Researcher: The target is the Mei2-like C-terminal RNA recognition motif domain-containing protein from Rhodocollybia butyracea.

Target sequence: MLRNIPFHLKMENIKALIWEACPERIDFIYLPLHNQHLGRNAGYAIVNFITTNDLAQFYAIKNGHAWSGTAVADKVVEIVYAHCQGKTGLVHKFFVNPKHSIRHLPEEYRPCIFHSEGPLAGKPETIDEAVLKIVPGPDRPVSK

Starting minibinder: SIYEIPEQNLIVNVTVMIVRGKILIAYDITVNGKPAPPIIDELYGPKLNPKGLSGKLSRKQRRALRRIIREARRRARRAQQ

Co-folded model of the target and the binder:
């Protein structure tokens, strides 16, 4: 989880900051919007890095540095280690689990998903594609 | 280095790396058979405070993890001498 996000930053600003350090090396990003101030984010983002080395690269370059995309440099990037869900758990939580699903929301309120592996790694992935990979067939669970 | 603690269903793979002149210790954690997001610990950097680790870590699992982190930091410091 990334914390201490200036409220006026949008998803594209957060993505651009990550891309400066390790382009195409995340598979999930969610920037929740503030309920009471619709033009503002909630001050944090949930991000899943494809590999441990990608997280290490981002940490070394960005942790404790100013947020890009703003003229105000009084906030710094802070990495907080939250619940351990990985991409599979995040897709299930936000797009499958009826208690937490936000699949019904407009696209700008939803997480962005990217391929984790193969020739499309780091390229955009649809919600349907991501959900199909984690929903087991009738006979056996998916394990990886 | 791999630390296996079967009685706690805990596996921790510890990797030391140098990135942009920083000495980093990565912890790849498997808890109750499920992988957790990795933790990055900067040797000679800010203290690591792993709040809200994925899933419910038991008190024994948290204690075991803290012990592994302490040992990994100690070994990494010796390697720098």

Modeller: All structures and outcomes here are computed predictions, and none has been confirmed by experiment.

Researcher: What do the binder changes T30I and S54A do in the first trial?

Modeller: Predicted binding is essentially unchanged, so the starting design remains the parent, the design to beat. Position 30 has no lasting target contact either way. Loop residue S54 lies against target H83 and forms a backbone hydrogen bond with target A82, while alanine only grazes H83. That loop contact appears dispensable.

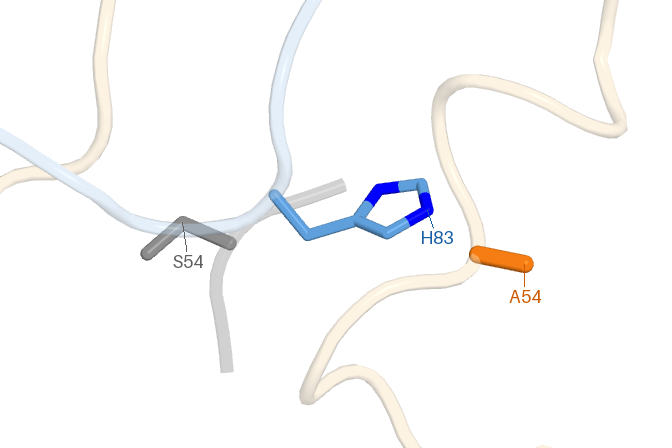
S54A near target H83, with the old binder overlaid on the new pose; old side chains are gray, new ones orange and target residues blue. Dashes in these pictures mark polar contacts in a single prediction; the text counts only contacts that most of the models share.

Researcher: How about L24F with L53R?

Modeller: Predicted affinity is much lower, and no reliable pose emerges. In the parent, L24 on strand 3 rests against target helix residues A56 and Y59, while L53 only brushes target Y81, A82 and H83. A rigid aromatic ring may not fit against that helix, though the new arginine could also be responsible.

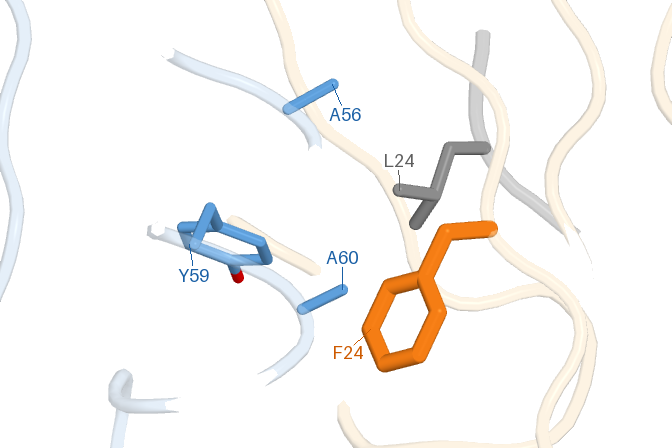
L24F with target A56, Y59 and A60.

Researcher: And V19T with E42Q?

Modeller: This design is predicted to bind worse. V19 on strand 2 contacts target Q57 and A60; in a shifted pose, threonine meets A60 and I61. Q42 stays against target Y59 but lacks glutamate's hydrogen bond, and binder L24 and I40 both leave that ring. Threonine's hydroxyl may suit the largely nonpolar patch poorly, but the two changes aren't separated.

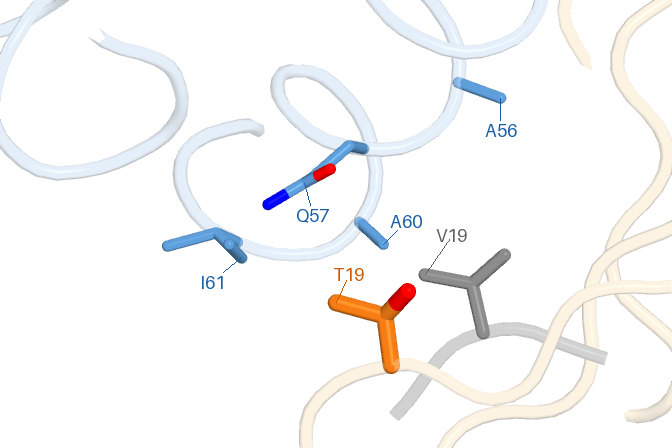
V19T with target A56, Q57, A60 and I61.

Researcher: What happens with V19S and I40L?

Modeller: Predicted binding is sharply reduced, with no dependable pose. Serine has less nonpolar surface than valine to offer target Q57 and A60. The parent's I40, on strand 4, covers target L55, A56 and Y59 and hydrogen-bonds through its backbone to Y81. Leucine is equally large but branches differently, so either change could spoil the fit.

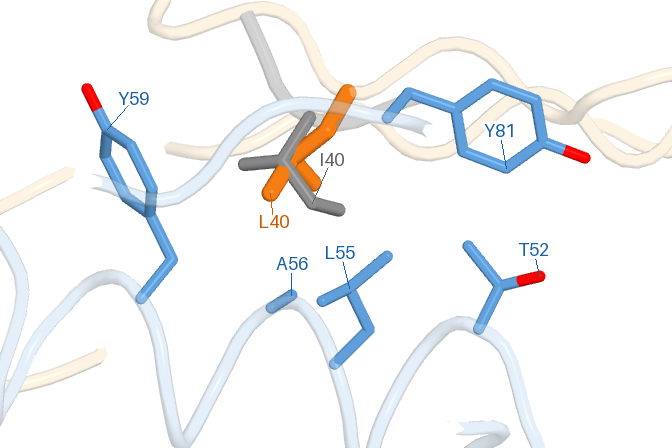
I40L with target T52, L55, A56, Y59 and Y81.

Researcher: What about Q8L and L24I?

Modeller: Predicted affinity is higher, and this becomes the parent. Position 8 makes no regular target contact. I24 sits on target A60, where leucine met A56 and Y59. As the pose shifts, binder V19 reaches target I61, P37 meets target Y81, and P38's backbone hydrogen-bonds to Y81, although E42 loses its hold on target Y59. Isoleucine branches close to the backbone, which suits strands and may help reseat the sheet, but Q8L could contribute too.

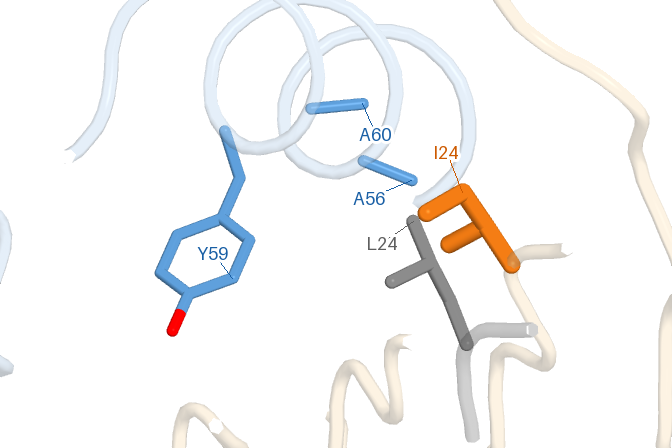
L24I with target A56, Y59 and A60.

Researcher: What comes of V16T and A26I?

Modeller: Predicted binding is about the same, so neither is kept. Position 16 stays off the target. On strand 3, A26 hardly reaches target T52, whereas isoleucine spans T52, N53 and A56. Binder M17 loses its contact with A56, however, so one contact may simply replace another.

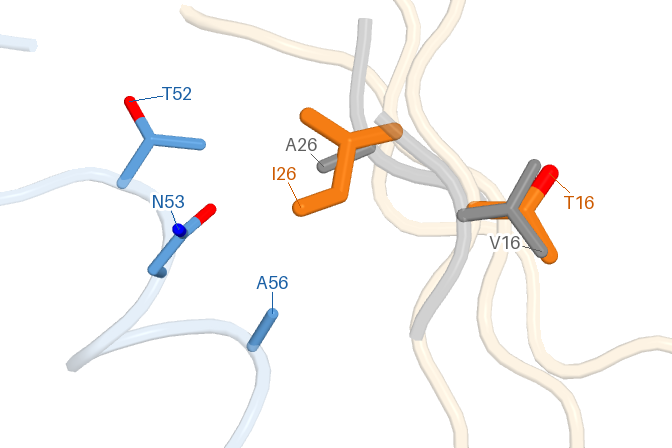
A26I and V16T, with target T52, N53 and A56.

Researcher: And A26I alongside N49A, L57M and Q80A?

Modeller: That combination is predicted to bind better, and all four enter the parent. I26 again covers target T52, N53 and A56, while binder M17 leaves A56 and D28 loses its hydrogen bond and packing with T52. Position 49 skims target Y81 before and after, and positions 57 and 80 make no sustained contact. Since A26I brought no gain with V16T, it can't take sole credit.

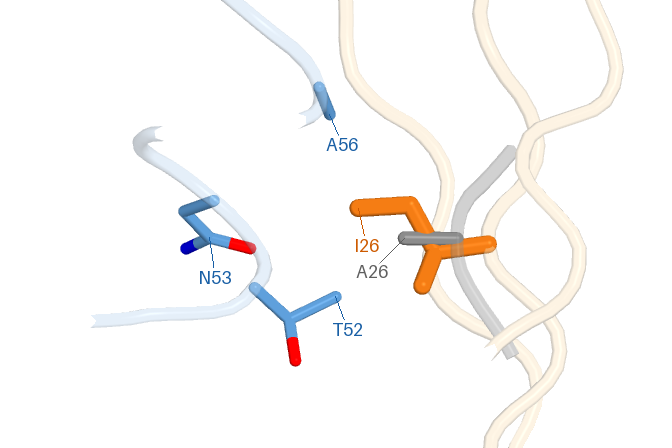
A26I with target T52, N53 and A56.

Researcher: How do R20L and L48M fare?

Modeller: Predicted affinity is far lower. Position 20, in a loop, still touches target I61. M48, on strand 5, occupies the same hydrophobic pocket as leucine, formed by target L55, Y59, I79, V80 and Y81. The contacts don't explain the drop; methionine's flexibility or the loss of arginine's charge might matter.

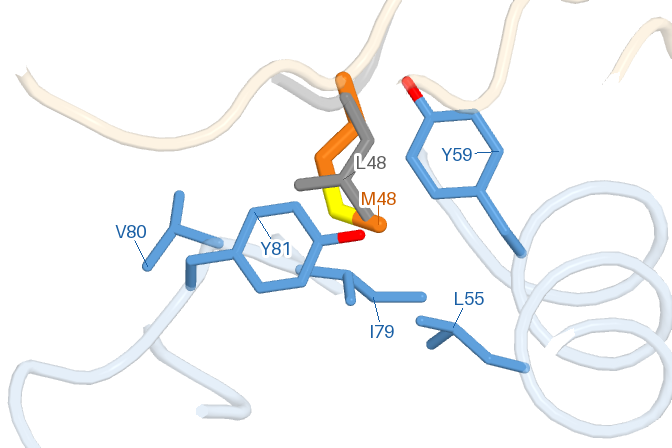
L48M with target L55, Y59, I79, V80 and Y81.

Researcher: What about V19A and L48A?

Modeller: The design is predicted to bind much worse, and its pose is uncertain. The parent's V19 covers target Q57, A60 and I61, and L48 fills the pocket between target Y59 and Y81. Alanine's lone methyl group probably leaves both sites underfilled.

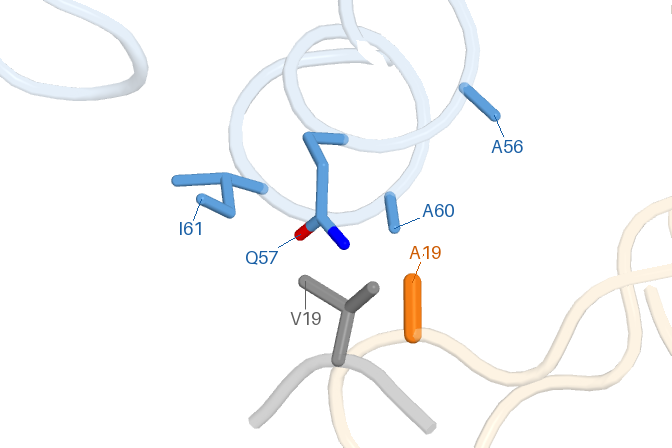
V19A with target A56, Q57, A60 and I61.

Researcher: Suppose we revert with I24L, I26A, A49N and M57L?

Modeller: Predicted binding is greatly reduced. The pose shifts, with L24 back on target A56 and Y59, and A26 scarcely reaching T52. Binder V19 loses target I61 and P37 loses target Y81, though M17 and D28 recover their earlier contacts. N49 and L57 have no persistent contact. The reverted group evidently matters, plausibly through the two isoleucines facing the target helix.

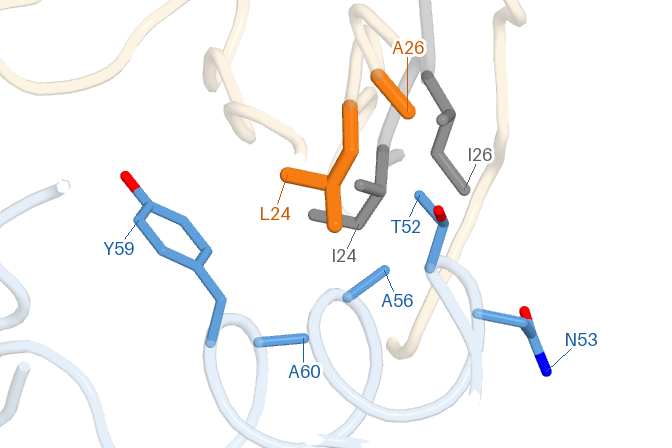
I24L and I26A with target T52, N53, A56, Y59 and A60.

Researcher: What do E42R and K47I give?

Modeller: They give lower predicted affinity. E42 only grazes target Y59, and arginine stretches past Y59, A60, N63 and H65 without settling on any. Position 47 remains marginal to Y59. Binder K22 loses its packing and hydrogen bond with target A60, while binder R20 gains a hydrogen bond to the backbone of target E20. A long, charged side chain may be a poor partner for Y59's ring, though K47I clouds that reading.

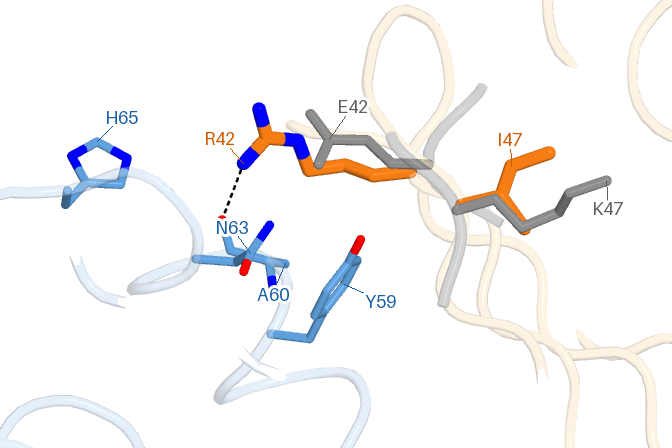
E42R and K47I with target Y59, A60, N63 and H65.

Researcher: And R20E, K22E, L48D and P50Y together?

Modeller: Predicted binding is heavily reduced, and no convincing pose forms. In the parent, R20 contacts target I61, K22 hydrogen-bonds to the backbone of target A60, and P50 rests on target Y81. Burying aspartate in L48's hydrophobic pocket should be costly, but the two charge reversals and the bulky tyrosine may add to the damage.

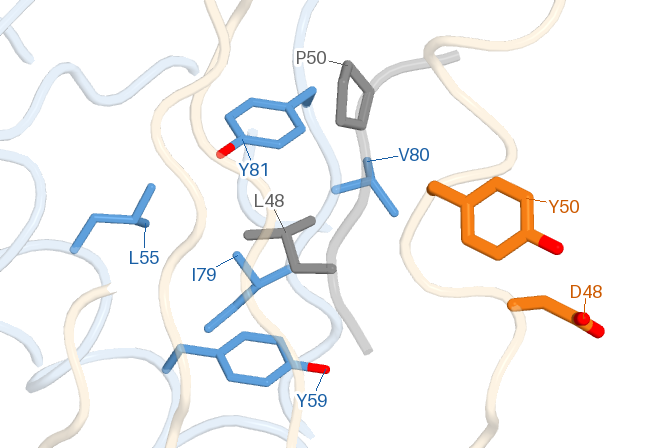
L48D and P50Y, overlaid on the parent's pose, with target L55, Y59, I79, V80 and Y81.

Researcher: What about P46I with A49V?

Modeller: This pair is predicted to bind worse. P46 lightly touches target Y59 and N63, while I46 forms a backbone hydrogen bond to Y59. Valine at 49 makes no more of target Y81 than alanine does. The contacts leave the loss unexplained, though proline might help shape the backbone leading into binder L48.

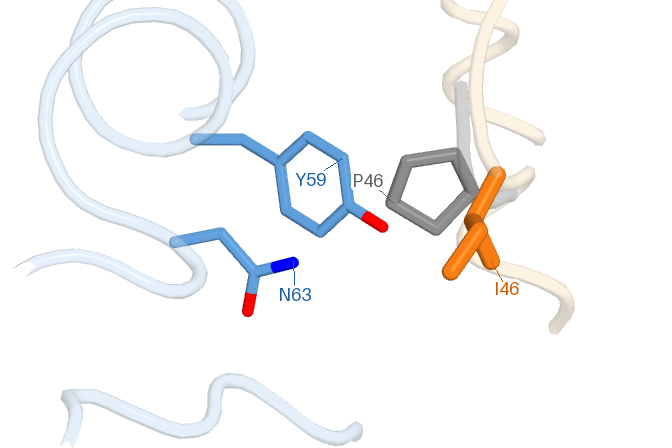
P46I with target Y59 and N63.

Researcher: How does D28G with I40E turn out?

Modeller: Predicted affinity is much lower, without a trustworthy pose. D28 has only a glancing contact with target T52, but glycine could loosen strand 3. I40 lies against target A56 and Y59, a nonpolar surface where glutamate would probably shed water without finding a charged partner.

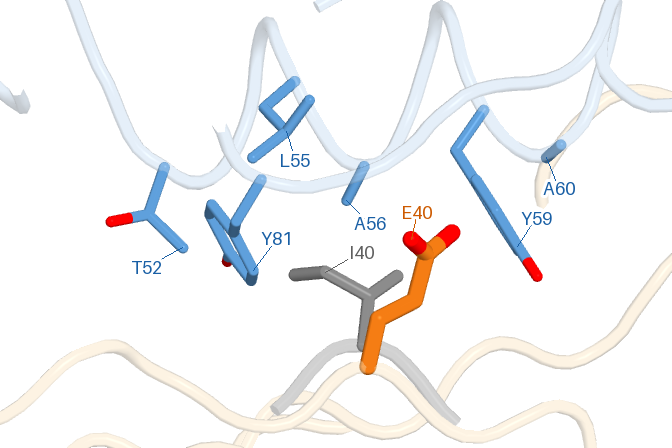
I40E, overlaid on the parent's pose, with target T52, L55, A56, Y59, A60 and Y81.

Researcher: And P38L with K47L?

Modeller: Predicted binding is severely reduced, and the binder can't be placed reliably. The parent's P38 leans on target T52 and hydrogen-bonds through its backbone to target Y81, while K47 just brushes target Y59. Proline's rigidity may hold that loop in position, although K47L isn't ruled out.

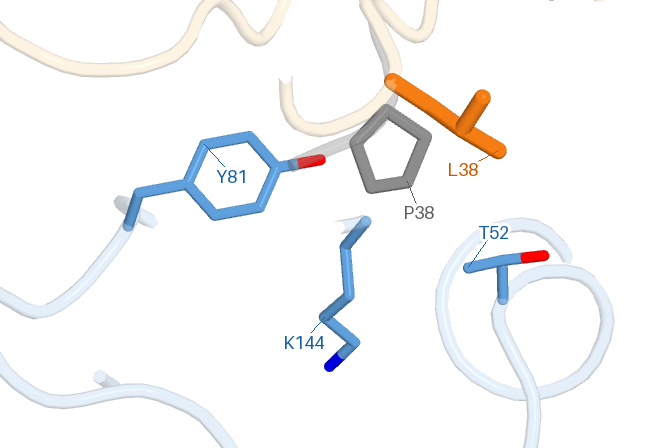
P38L with target T52, Y81 and K144.

Researcher: What do D41A and I69R do?

Modeller: Predicted binding is improved, and both are carried forward. Neither position 41 on strand 4 nor position 69 in the binder's helix holds a target contact, before or after. Binder K47 gains a backbone hydrogen bond to target Y59. The effect is presumably indirect, perhaps through the fold or the more positive overall charge.

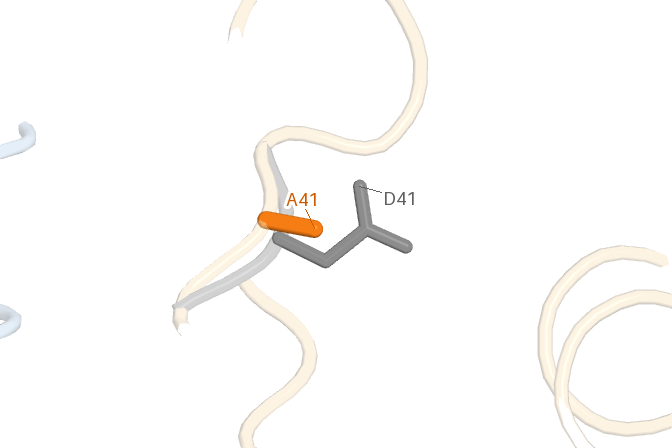
D41A, with no target residue near enough to draw.

Researcher: What about L48Y and P50L?

Modeller: The design is predicted to bind far worse. Y48 loses its place in the pocket of target L55, Y59, I79, V80 and Y81, and L50 moves in, where proline had only met Y81. The backbone hydrogen bond to Y59 passes from binder K47 to A49. The segment seems to slip by two residues, suggesting that the pocket prefers leucine to tyrosine and that the rearrangement is costly.

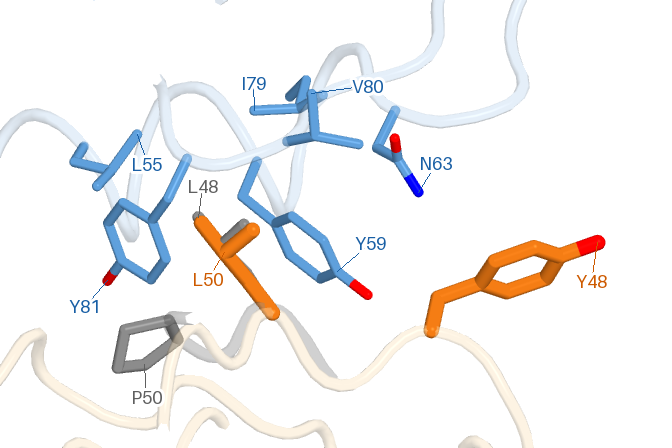
L48Y and P50L, with the old binder overlaid on the new pose, beside target L55, Y59, N63, I79, V80 and Y81.

Researcher: And V19I, I40A, L48P and A49P?

Modeller: Predicted affinity is drastically lower, with no credible pose. I19 adds bulk where valine meets target Q57, A60 and I61, and A40 offers less to target L55 and A56. Prolines at 48 and 49 remove the pocket's leucine and two backbone hydrogen-bond donors. Any of these could be responsible.

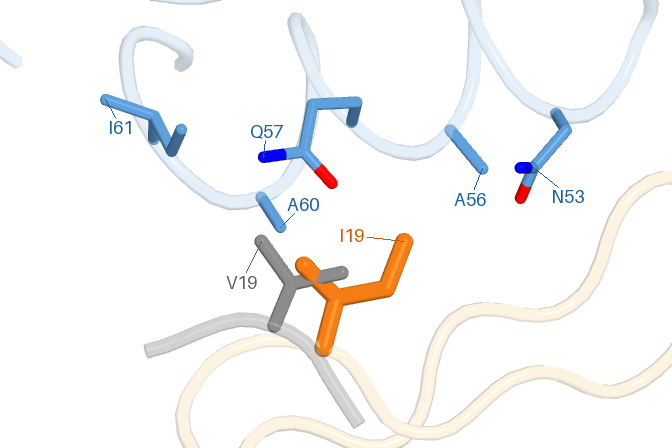
V19I with target N53, A56, Q57, A60 and I61.

Researcher: What happens with K22T and E42I?

Modeller: This design is predicted to bind better and becomes the parent. T22 barely reaches target A60, giving up lysine's hydrogen bond, but I42 settles against target Y59, which glutamate only skimmed. Binder I24 adds a contact with target A56, and L48's backbone hydrogen-bonds to Y59. Nonpolar cover for the tyrosine ring is a plausible reason, though K22T may share the credit.

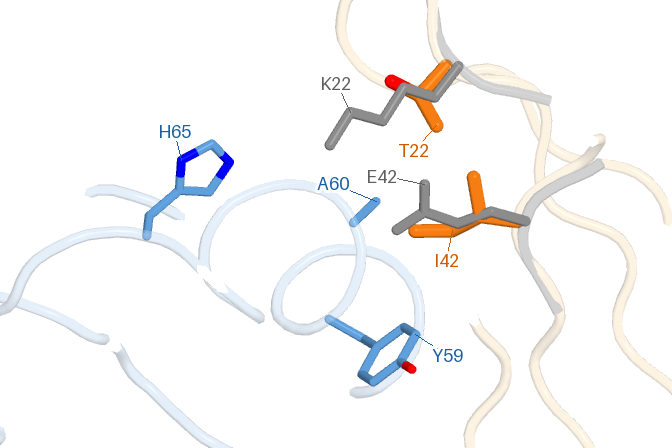
E42I and K22T with target Y59, A60 and H65.

Researcher: Which design is best overall?

Modeller: That last parent, which has a confidently modelled interface and is predicted to bind far better than the start. It carries Q8L, K22T, L24I, A26I, D41A, E42I, N49A, L57M, I69R and Q80A.

Final sequence: SIYEIPELNLIVNVTVMIVRGTIIIIYDITVNGKPAPPIIAILYGPKLAPKGLSGKMSRKQRRALRRIRREARRRARRAAQ

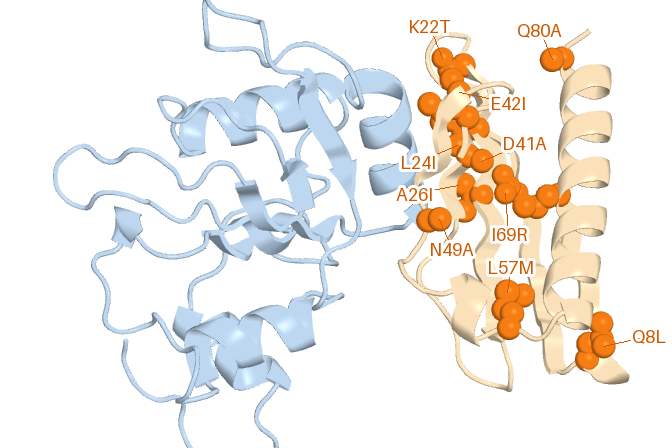
The final complex, with the target pale blue, the binder pale orange and side chains that differ from the start as orange spheres.

Researcher: So what does this target want from a binder?

Modeller: The predictions favor branched, nonpolar side chains along the target helix from T52 to I61. Binder V19 covers target Q57, A60 and I61, and isoleucines at 24, 26, 40 and 42 together cover T52, L55, A56, Y59 and A60. Leucine at 48 fills the pocket of target L55, Y59, I79, V80 and Y81.

Around that core, they favor keeping binder prolines 37, 38 and 50 beside target Y81, with backbone hydrogen bonds from P38 to Y81 and from K47 and L48 to target Y59. At the edge, binder R20 touches target I61 and forms a salt bridge with target E20.

They disfavor polar or smaller residues at binder positions 19 and 40, charge or shrinkage at 48, aromatics at 24 and 48, and replacing P38 or P46. Even the conservative V19I, I40L and L48M appear only in designs predicted to bind much worse, so shape seems to matter alongside hydrophobicity. Because every trial combines changes, these preferences remain inferences.